# Mutational analysis of a minibinder against a bacterial DM2 domain-containing protein

Target sequence: MTTTPKKKNSAFMRPVQVSETLAEIVGAGPMPRTEVTKKLWDYIKKHKLQDPKNKRNINPDAKLAKALGSPQPIDMFKMTSKISQHLKEPTAAPAR

Starting binder sequence: SDEEIEELIEENEDLMEKVLKKEKKISPKLEALILLFASLVHMYRHAKENPDEEEDDDDEFFSEEELKDMLRETKKMFKKMLDELNQ

The two are predicted to dock like this:
């Protein structure tokens, strides 16, 4: 076993499928997780969804609320967990 | 400082890589944590790449101190997952 080469875990880098609901915010997949987060946070900033008094809190708009399952303000850690539920590993092969 | 944040990012990456090696497939809990960590990295890079002199428009997602705190939280979460896999 050689020492691991730097940061070449293909599972982390593999594009993921994105639900239709999340795609309204970040665009259709497949895309890497880094692209999902980039587009999500770009959307949040563009629409000024961070609570200015507590930037960890997100005040969802209608589209983001659909993806989160609630229009209520949400902590960003919990928001990220909810968003991750919209990601799915690409199907490796059709069933045979 | 940037050096502290970059060190925290490297530490998170090292722990994440170790967890990924042991878990083989990405569980829902790991998926959430990876996405959270990737978010923090994006925010740091955004702040570093946009040194606008008109910073009064709230271009930054979080302050330097806030990012460090959150990266310490994700580091702890990765370490906890790794410790559980090592039992």
């Amino acid at each position: 076993m050689t020492t691991t080469p730097k940061k070449k875990n293909s599972a982390f880098m593999r594009p993921v499928q994105v639900s239709e609901t999340l795609a309204e915010i970040v665009g259709a997949g497949p895309m890497p997780r880094t692209e999902v987060t980039k587009k999500l946070w770009d959307y949040i900033k563009k629409h000024k969804l961070q609570d200015p008094k507590n930037k960890r809190n997100i005040n969802p708009d209608a589209k983001l609320a659909k993806a989160l399952g609630s229009p209520q303000p949400i902590d960003m850690f919990k928001m990220t967990s909810k968003i991750s539920q919209h990601l799915k590993e690409p199907t490796a092969a059709p069933a045979r | 400082s940037d050096e502290e944040i970059e060190e925290l990012i490297e530490e998170n990456e090292d722990l994440m890589e170790k967890v990924l090696k042991k878990e083989k497939k990405i569980s829902p809990k790991l998926e959430a944590l990876i996405l959270l960590f990737a978010s923090l990295v994006h925010m740091y890079r955004h702040a570093k790449e946009n040194p606008d002199e008109e910073e009064d428009d709230d271009d930054e997602f979080f302050s330097e101190e806030e990012l460090k705190d959150m990266l310490r939280e994700t580091k702890k979460m990765f370490k906890k997952m790794l410790d559980e896999l090592n039992q």

The site on the DM2 domain-containing protein was largely helical. The 87-residue binder laid its second helix across target Arg33, Thr37, Trp41, Phe77 and Thr80, while the following loop and third helix reached target Lys45, Lys55, Arg56 and Met76. All structures and effects were computed, and none was confirmed by experiment.

Each variant was compared with the template, the best design up to that point. Mutated residues belong to the binder, and their contact partners to the target.

## Phe35, Phe43, Ile62 and Asp73

This variant had phenylalanine in place of both Leu35 and Met43, isoleucine in place of Phe62 and aspartate in place of Glu73. Leu35 had nestled among target Arg33, Thr37, Ile83, Ser84 and Leu87, and Met43 against Trp41. Phe62 had touched Lys55, Arg56 and Met76, and Glu73 had paired with Arg56.

Predicted affinity was lower. The binder shifted, Phe35 traded Thr37 for Val36 and Thr80, Ile62 touched only Phe77, and the salt bridge to Arg56 vanished. The bulkier rings may have displaced the helix, although no mutation was isolated.

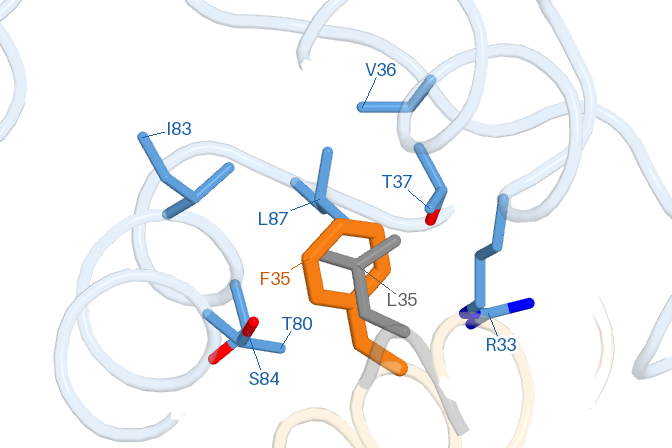
Phenylalanine in place of Leu35 near target Arg33, Thr37, Ile83 and Leu87, with the old side chain gray, the new one orange and target residues blue. Dashes in these pictures mark polar contacts in a single prediction; the text goes by what most predictions agree on, which may be fewer bonds.

## Asp39, Leu59, Tyr61 and Ser70

The mutations were aspartate in place of Ser39, leucine in place of Asp59, tyrosine in place of Phe61 and serine in place of Met70. Ser39 had hydrogen-bonded to target Trp41, and the Asp59 backbone to Lys45. Phe61 had rested on Trp41 and Lys45, and Met70 on Arg56, Met76 and Phe77.

The variant scored far below the template. In a shifted pose, Asp39 added hydrogen bonds, but Leu59 lost its contact, Tyr61 left Trp41 and Ser70 only grazed Phe77. Burying a charge and losing hydrophobic packing were both plausible costs.

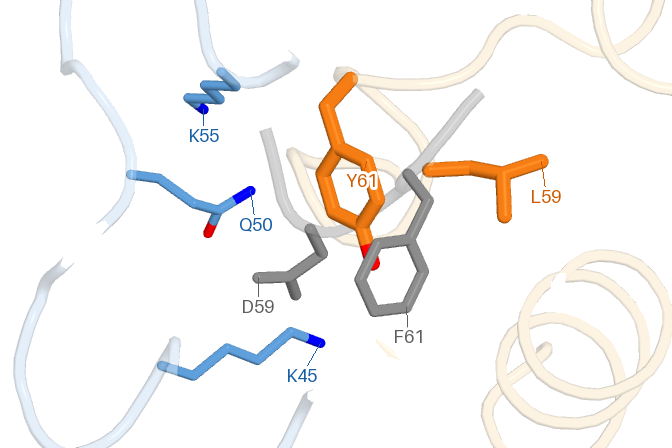
Tyrosine in place of Phe61 and leucine in place of Asp59 near target Lys45, Gln50 and Lys55, with the old binder overlaid on the new pose.

## Gln13, Met20, Tyr60 and Leu62

Glutamine stood in place of Glu13, methionine in place of Leu20, tyrosine in place of Glu60 and leucine in place of Phe62. Glu13 had brushed target Lys7, Leu20 had touched Asn9, the Glu60 backbone had bonded to Lys55, and Phe62 had spanned Lys55, Arg56 and Met76.

Predicted binding was essentially unchanged. Met20 reached Ala11 and Phe12, Tyr60 lost the backbone bond and Leu62 kept only Met76. Gains may have offset losses.

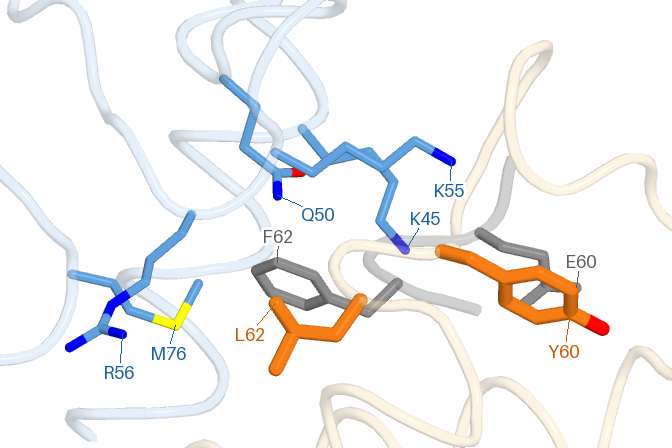
Leucine in place of Phe62 and tyrosine in place of Glu60 near target Gln50, Lys55, Arg56 and Met76.

## Glu28, Gln31, Gln60 and Lys73

Here glutamate was in place of Pro28, glutamine in place of Glu31 and Glu60, and lysine in place of Glu73. Pro28 had skimmed target Ser84, the Glu60 backbone had bonded to Lys55, and Glu31 and Glu73 had formed salt bridges with Arg33 and Arg56, respectively.

The variant scored level with the template. Gln31 hydrogen-bonded to Arg33 and Ser84, Gln60 kept the backbone bond and Lys73 lay against Phe77. Neither salt bridge appeared essential.

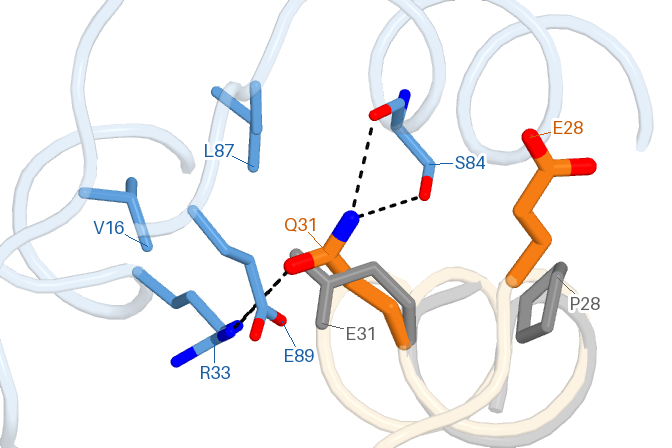
Glutamine in place of Glu31 and glutamate in place of Pro28 near target Arg33, Ser84 and Leu87.

## Phe20, Ala28, Ala31 and Gln60

This variant carried phenylalanine in place of Leu20, alanine in place of Pro28 and Glu31, and glutamine in place of Glu60. These residues had met target Asn9, Ser84 (lightly), Arg33 and Lys55, respectively.

Predicted affinity hardly moved. Phe20 touched Ala11, while the other three made only glancing contacts. Even without a polar replacement, the bridge to Arg33 seemed dispensable.

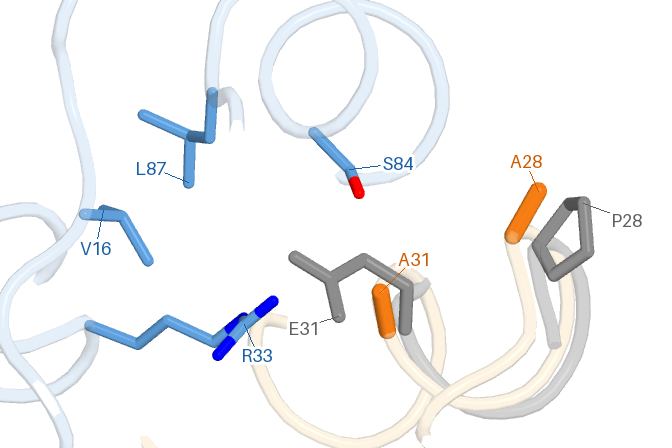
Alanine in place of Glu31 and Pro28 near target Arg33, Ser84 and Leu87.

## Gln31

The sole mutation was glutamine in place of Glu31, which had paired with target Arg33 and touched Ser84.

This was a comparable predicted binder. The amide hydrogen-bonded to Arg33 and the Ser84 backbone, confirming that the model did not require a negative charge here.

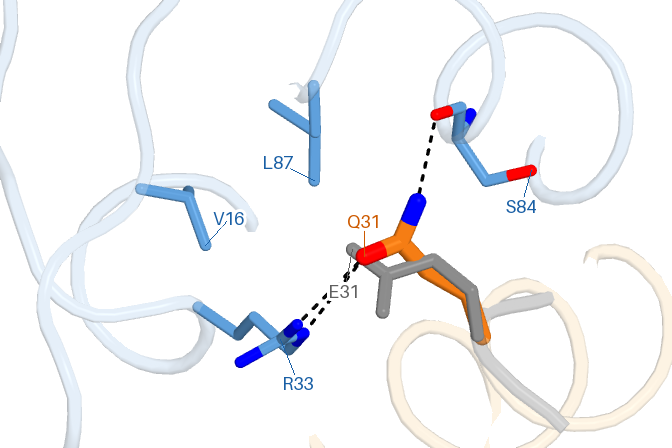
Glutamine in place of Glu31 near target Arg33, Ser84 and Leu87.

## His32

Histidine was put in place of Ala32, which had sat against target Ser81.

Predicted binding stayed about the same. His32 bonded to the Phe77 backbone and touched Thr80 and Ser81, while binder Met70 lost Arg56. There was apparently room for a ring, but no net benefit.

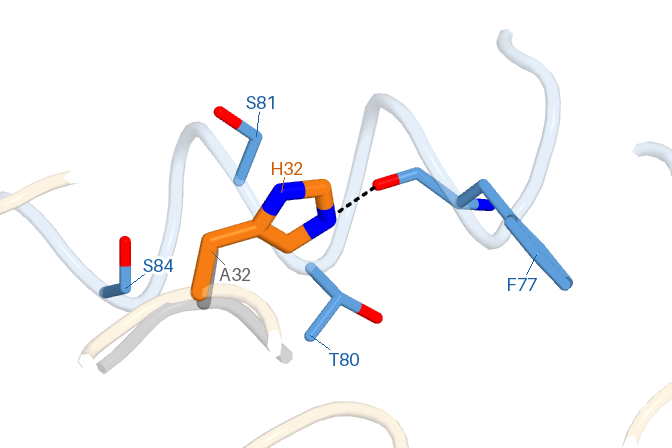
Histidine in place of Ala32 near target Phe77, Thr80 and Ser81.

## Tyr36

This variant had tyrosine in place of Leu36, which had contacted target Phe77 and Thr80.

It scored on a par with the template. Tyr36 hydrogen-bonded to Arg56 and lay against Met76 and Phe77, but binder Met70 and Glu73 lost Phe77. The ring seemed to take over its neighbors' packing.

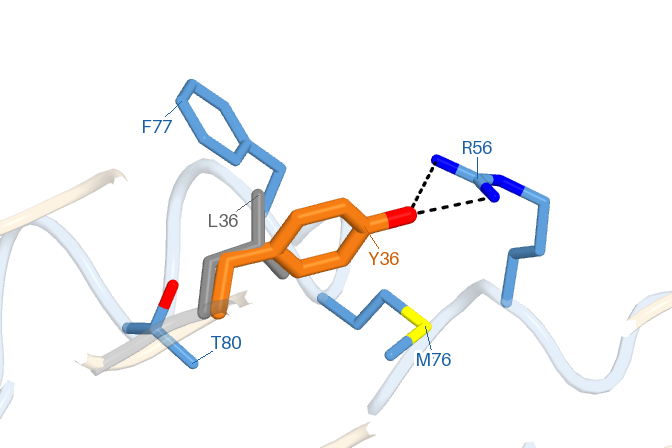
Tyrosine in place of Leu36 near target Arg56, Met76, Phe77 and Thr80.

## Arg17, Asn35, Met36 and Glu59

The mutations were arginine in place of Glu17, asparagine in place of Leu35, methionine in place of Leu36 and glutamate in place of Asp59. Glu17 had grazed target Lys7 and Lys8, Leu35 had filled the pocket by Ile83 and Leu87, Leu36 had touched Phe77 and Thr80, and Asp59 had bonded to Lys45.

Predicted binding was much weaker. Met36 kept Phe77 and Glu59 kept its backbone bond, but Asn35 scarcely met the pocket walls. A small polar residue in this partly hydrophobic hollow was the likeliest cause.

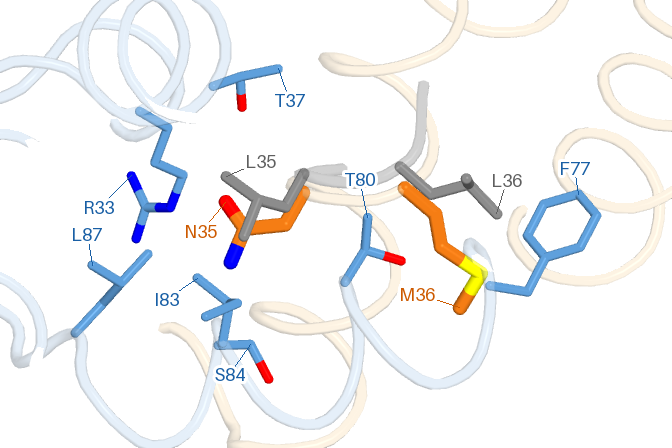
Asparagine in place of Leu35 and methionine in place of Leu36 near target Thr37, Phe77, Ile83 and Leu87.

## Asn35, Pro60, Arg70 and Arg73

Asparagine stood in place of Leu35, proline in place of Glu60, and arginine in place of Met70 and Glu73. Leu35 had occupied its pocket, the Glu60 backbone had bonded to target Lys55, and Met70 and Glu73 had both met Arg56 and Phe77.

The result was a far poorer predicted binder, with a shifted pose. Asn35 hydrogen-bonded to Thr37 and Thr80 but missed Ile83 and Leu87, and Pro60 and Arg73 made no lasting contact. Arg70 came close to target Arg56, so repulsion may have compounded the lost packing.

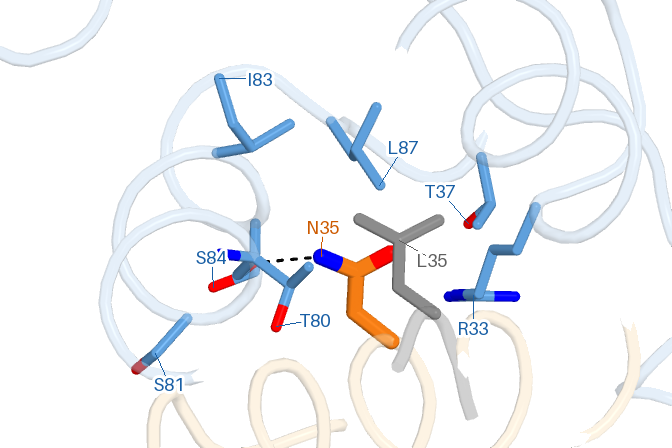
Asparagine in place of Leu35 near target Thr37, Thr80, Ile83 and Leu87.

## Val40

Valine was put in place of Leu40, which had lain at the edge of target Met76.

Predicted affinity was similar. Val40 made no consistent target contact, suggesting that the leucine had contributed little.

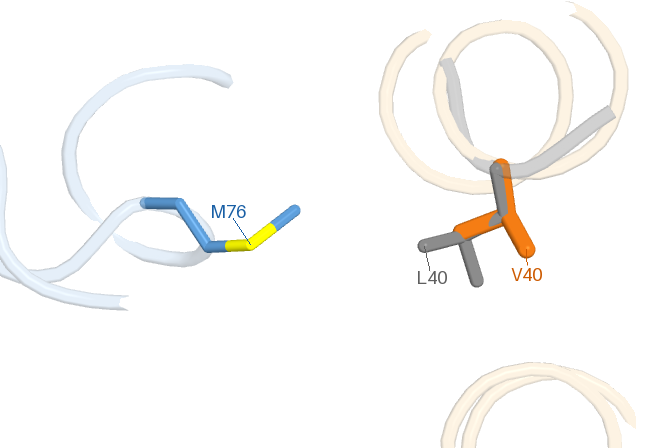
Valine in place of Leu40 near target Met76.

## Met26, Met62, Gln66 and Pro73

This variant had methionine in place of Ile26 and Phe62, glutamine in place of Glu66 and proline in place of Glu73. Ile26 had touched target Ala11, Phe62 and Glu73 had both engaged Arg56, and Glu66 had lacked a regular partner.

It scored close to the template. Met26 kept Ala11, Met62 kept Arg56 and Met76, and Pro73 lost contact. The methionines probably preserved enough packing, and the salt bridge again looked optional.

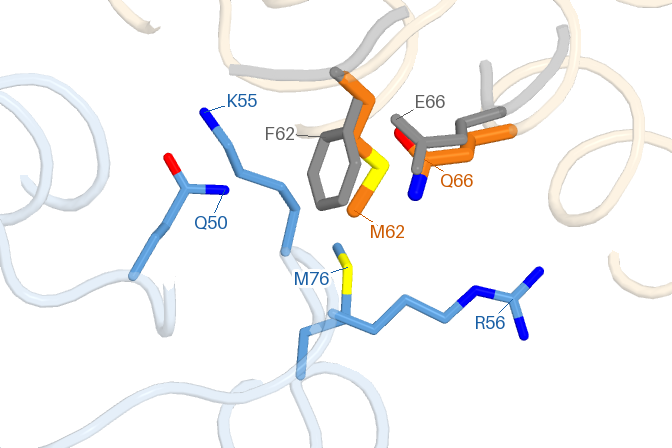
Methionine in place of Phe62 and glutamine in place of Glu66 near target Lys55, Arg56 and Met76.

## Tyr42

The single mutation was tyrosine in place of His42, which had lain against target Lys38 and hydrogen-bonded to Asp42.

Predicted affinity was higher, and this variant became the first new template. Tyr42 retained both interactions and added packing against target Trp41 and Asp42. The larger ring probably covered more of the target helix while still offering a hydrogen-bond donor.

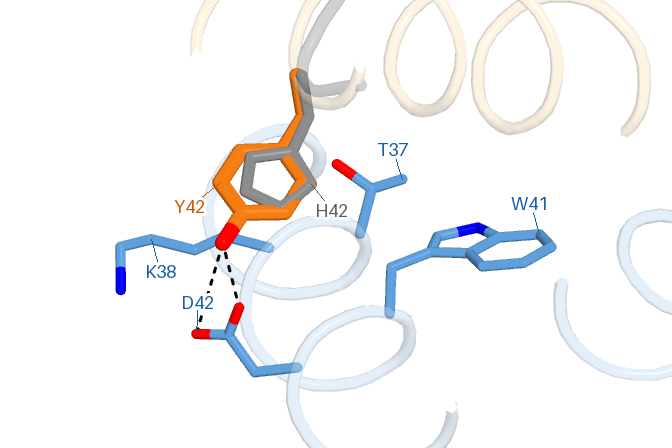
Tyrosine in place of His42 near target Lys38, Trp41 and Asp42.

## Val40, Tyr59, Asn60 and Tyr61

The mutations were valine in place of Leu40, tyrosine in place of Asp59 and Phe61, and asparagine in place of Glu60. Leu40 and Glu60 had made only marginal contacts, and the Asp59 backbone had bonded to target Lys45. Phe61 had rested on Trp41 and Lys45, with backbone bonds to Gln50 and Lys55.

The variant scored above the template, and all four mutations were carried forward. Asn60 took over the backbone bond to Lys45 as Tyr59 let go. Tyr61 kept the phenylalanine's contacts and added a hydrogen bond to the Trp41 backbone. That bond may have helped, but Tyr61 was never isolated, and it had also appeared in a much poorer variant, where it missed Trp41.

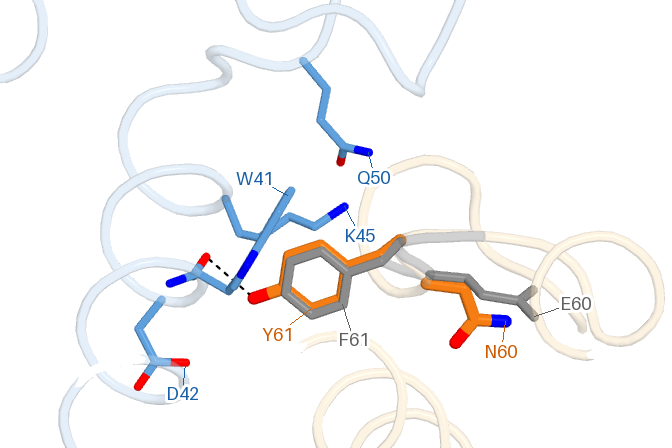
Tyrosine in place of Phe61 and asparagine in place of Glu60 near target Trp41, Lys45 and Gln50.

## Ala26, Arg31, Thr34 and Gln79

Alanine stood in place of Ile26, arginine in place of Glu31, threonine in place of Ile34 and glutamine in place of Lys79. The isoleucines had touched target Ala11 and Phe12, respectively. Glu31 had paired with Arg33 while lying near Glu89, and Lys79 had lacked a partner.

Predicted binding was far weaker. Ala26 left Ala11, Thr34 still touched Phe12, Arg31 only skimmed Arg33, and binder Leu35 and Ala38 lost Thr37. Since neutral residues had been tolerated at position 31, the positive charge or the smaller side chains at 26 and 34 were likelier causes than the missing bridge.

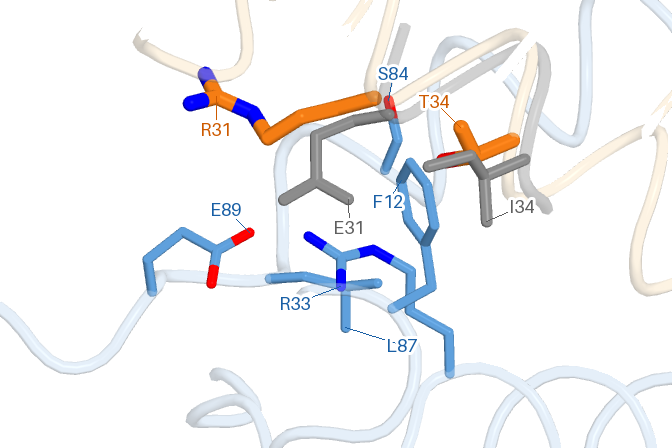
Arginine in place of Glu31 and threonine in place of Ile34 near target Phe12, Arg33 and Glu89.

## Leu31, Ala35, His42 and Arg73

This variant had leucine in place of Glu31, alanine in place of Leu35, histidine in place of Tyr42 and arginine in place of Glu73. The glutamates had paired with target Arg33 and Arg56, Leu35 had filled its pocket, and Tyr42 had engaged Lys38, Trp41 and Asp42.

It scored far below the template. No reliable binding mode emerged, so contacts could not explain the result. Emptying the pocket and undoing the tyrosine's gain plausibly both contributed.

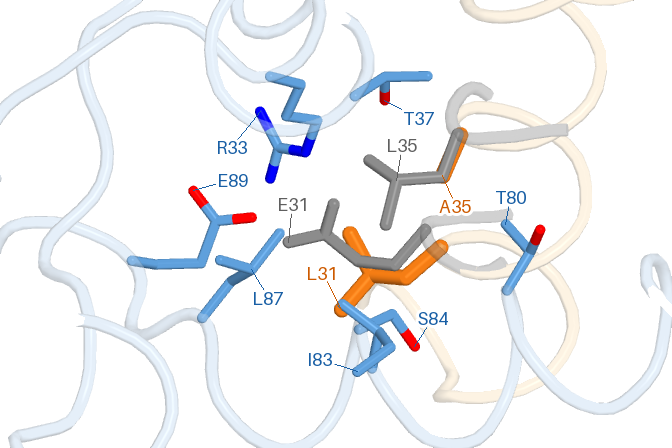
Alanine in place of Leu35 and leucine in place of Glu31 near target Arg33, Thr37, Ile83 and Leu87.

## Final design and preferences of the target

Final binder sequence: SDEEIEELIEENEDLMEKVLKKEKKISPKLEALILLFASVVYMYRHAKENPDEEEDDDYNYFSEEELKDMLRETKKMFKKMLDELNQ

The best design differed from the start by Val40, Tyr42, Tyr59, Asn60 and Tyr61. It was a far better predicted binder, with a confidently modelled interface.

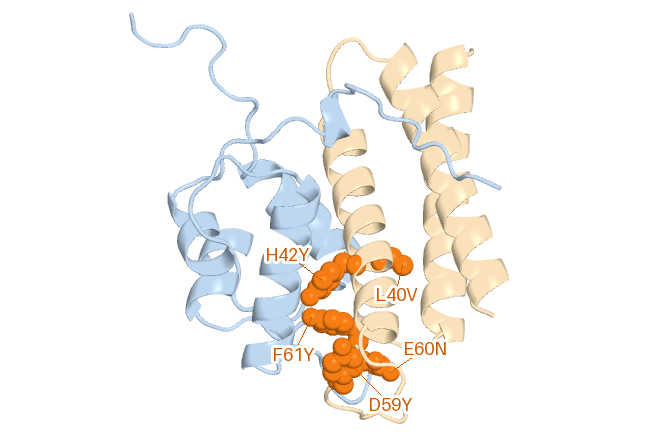
The final complex, with the target pale blue, the binder pale orange and side chains differing from the start as orange spheres.

The predictions favored leucine at binder position 35, in the pocket by target Ile83 and Leu87. Every variant with a larger, smaller or polar residue there fared worse, though always alongside other mutations. The clearest single gain was tyrosine at 42, packing on target Trp41 and bonding to Asp42. The best design also placed an aromatic ring at 61 against target Trp41 and Lys45, anchored that loop through backbone hydrogen bonds, and kept hydrophobic side chains at 34, 36, 62 and 70 against target Phe12, Met76 and Phe77.

The salt bridges from binder positions 31 and 73 appeared expendable, and positions 32 and 40 tolerated the changes tried. On the evidence of combined mutations, the predictions argued against arginine at 31 or 70 beside the target's arginines, aspartate at 39, and trimming the hydrophobic side chains at 26, 34 and 70.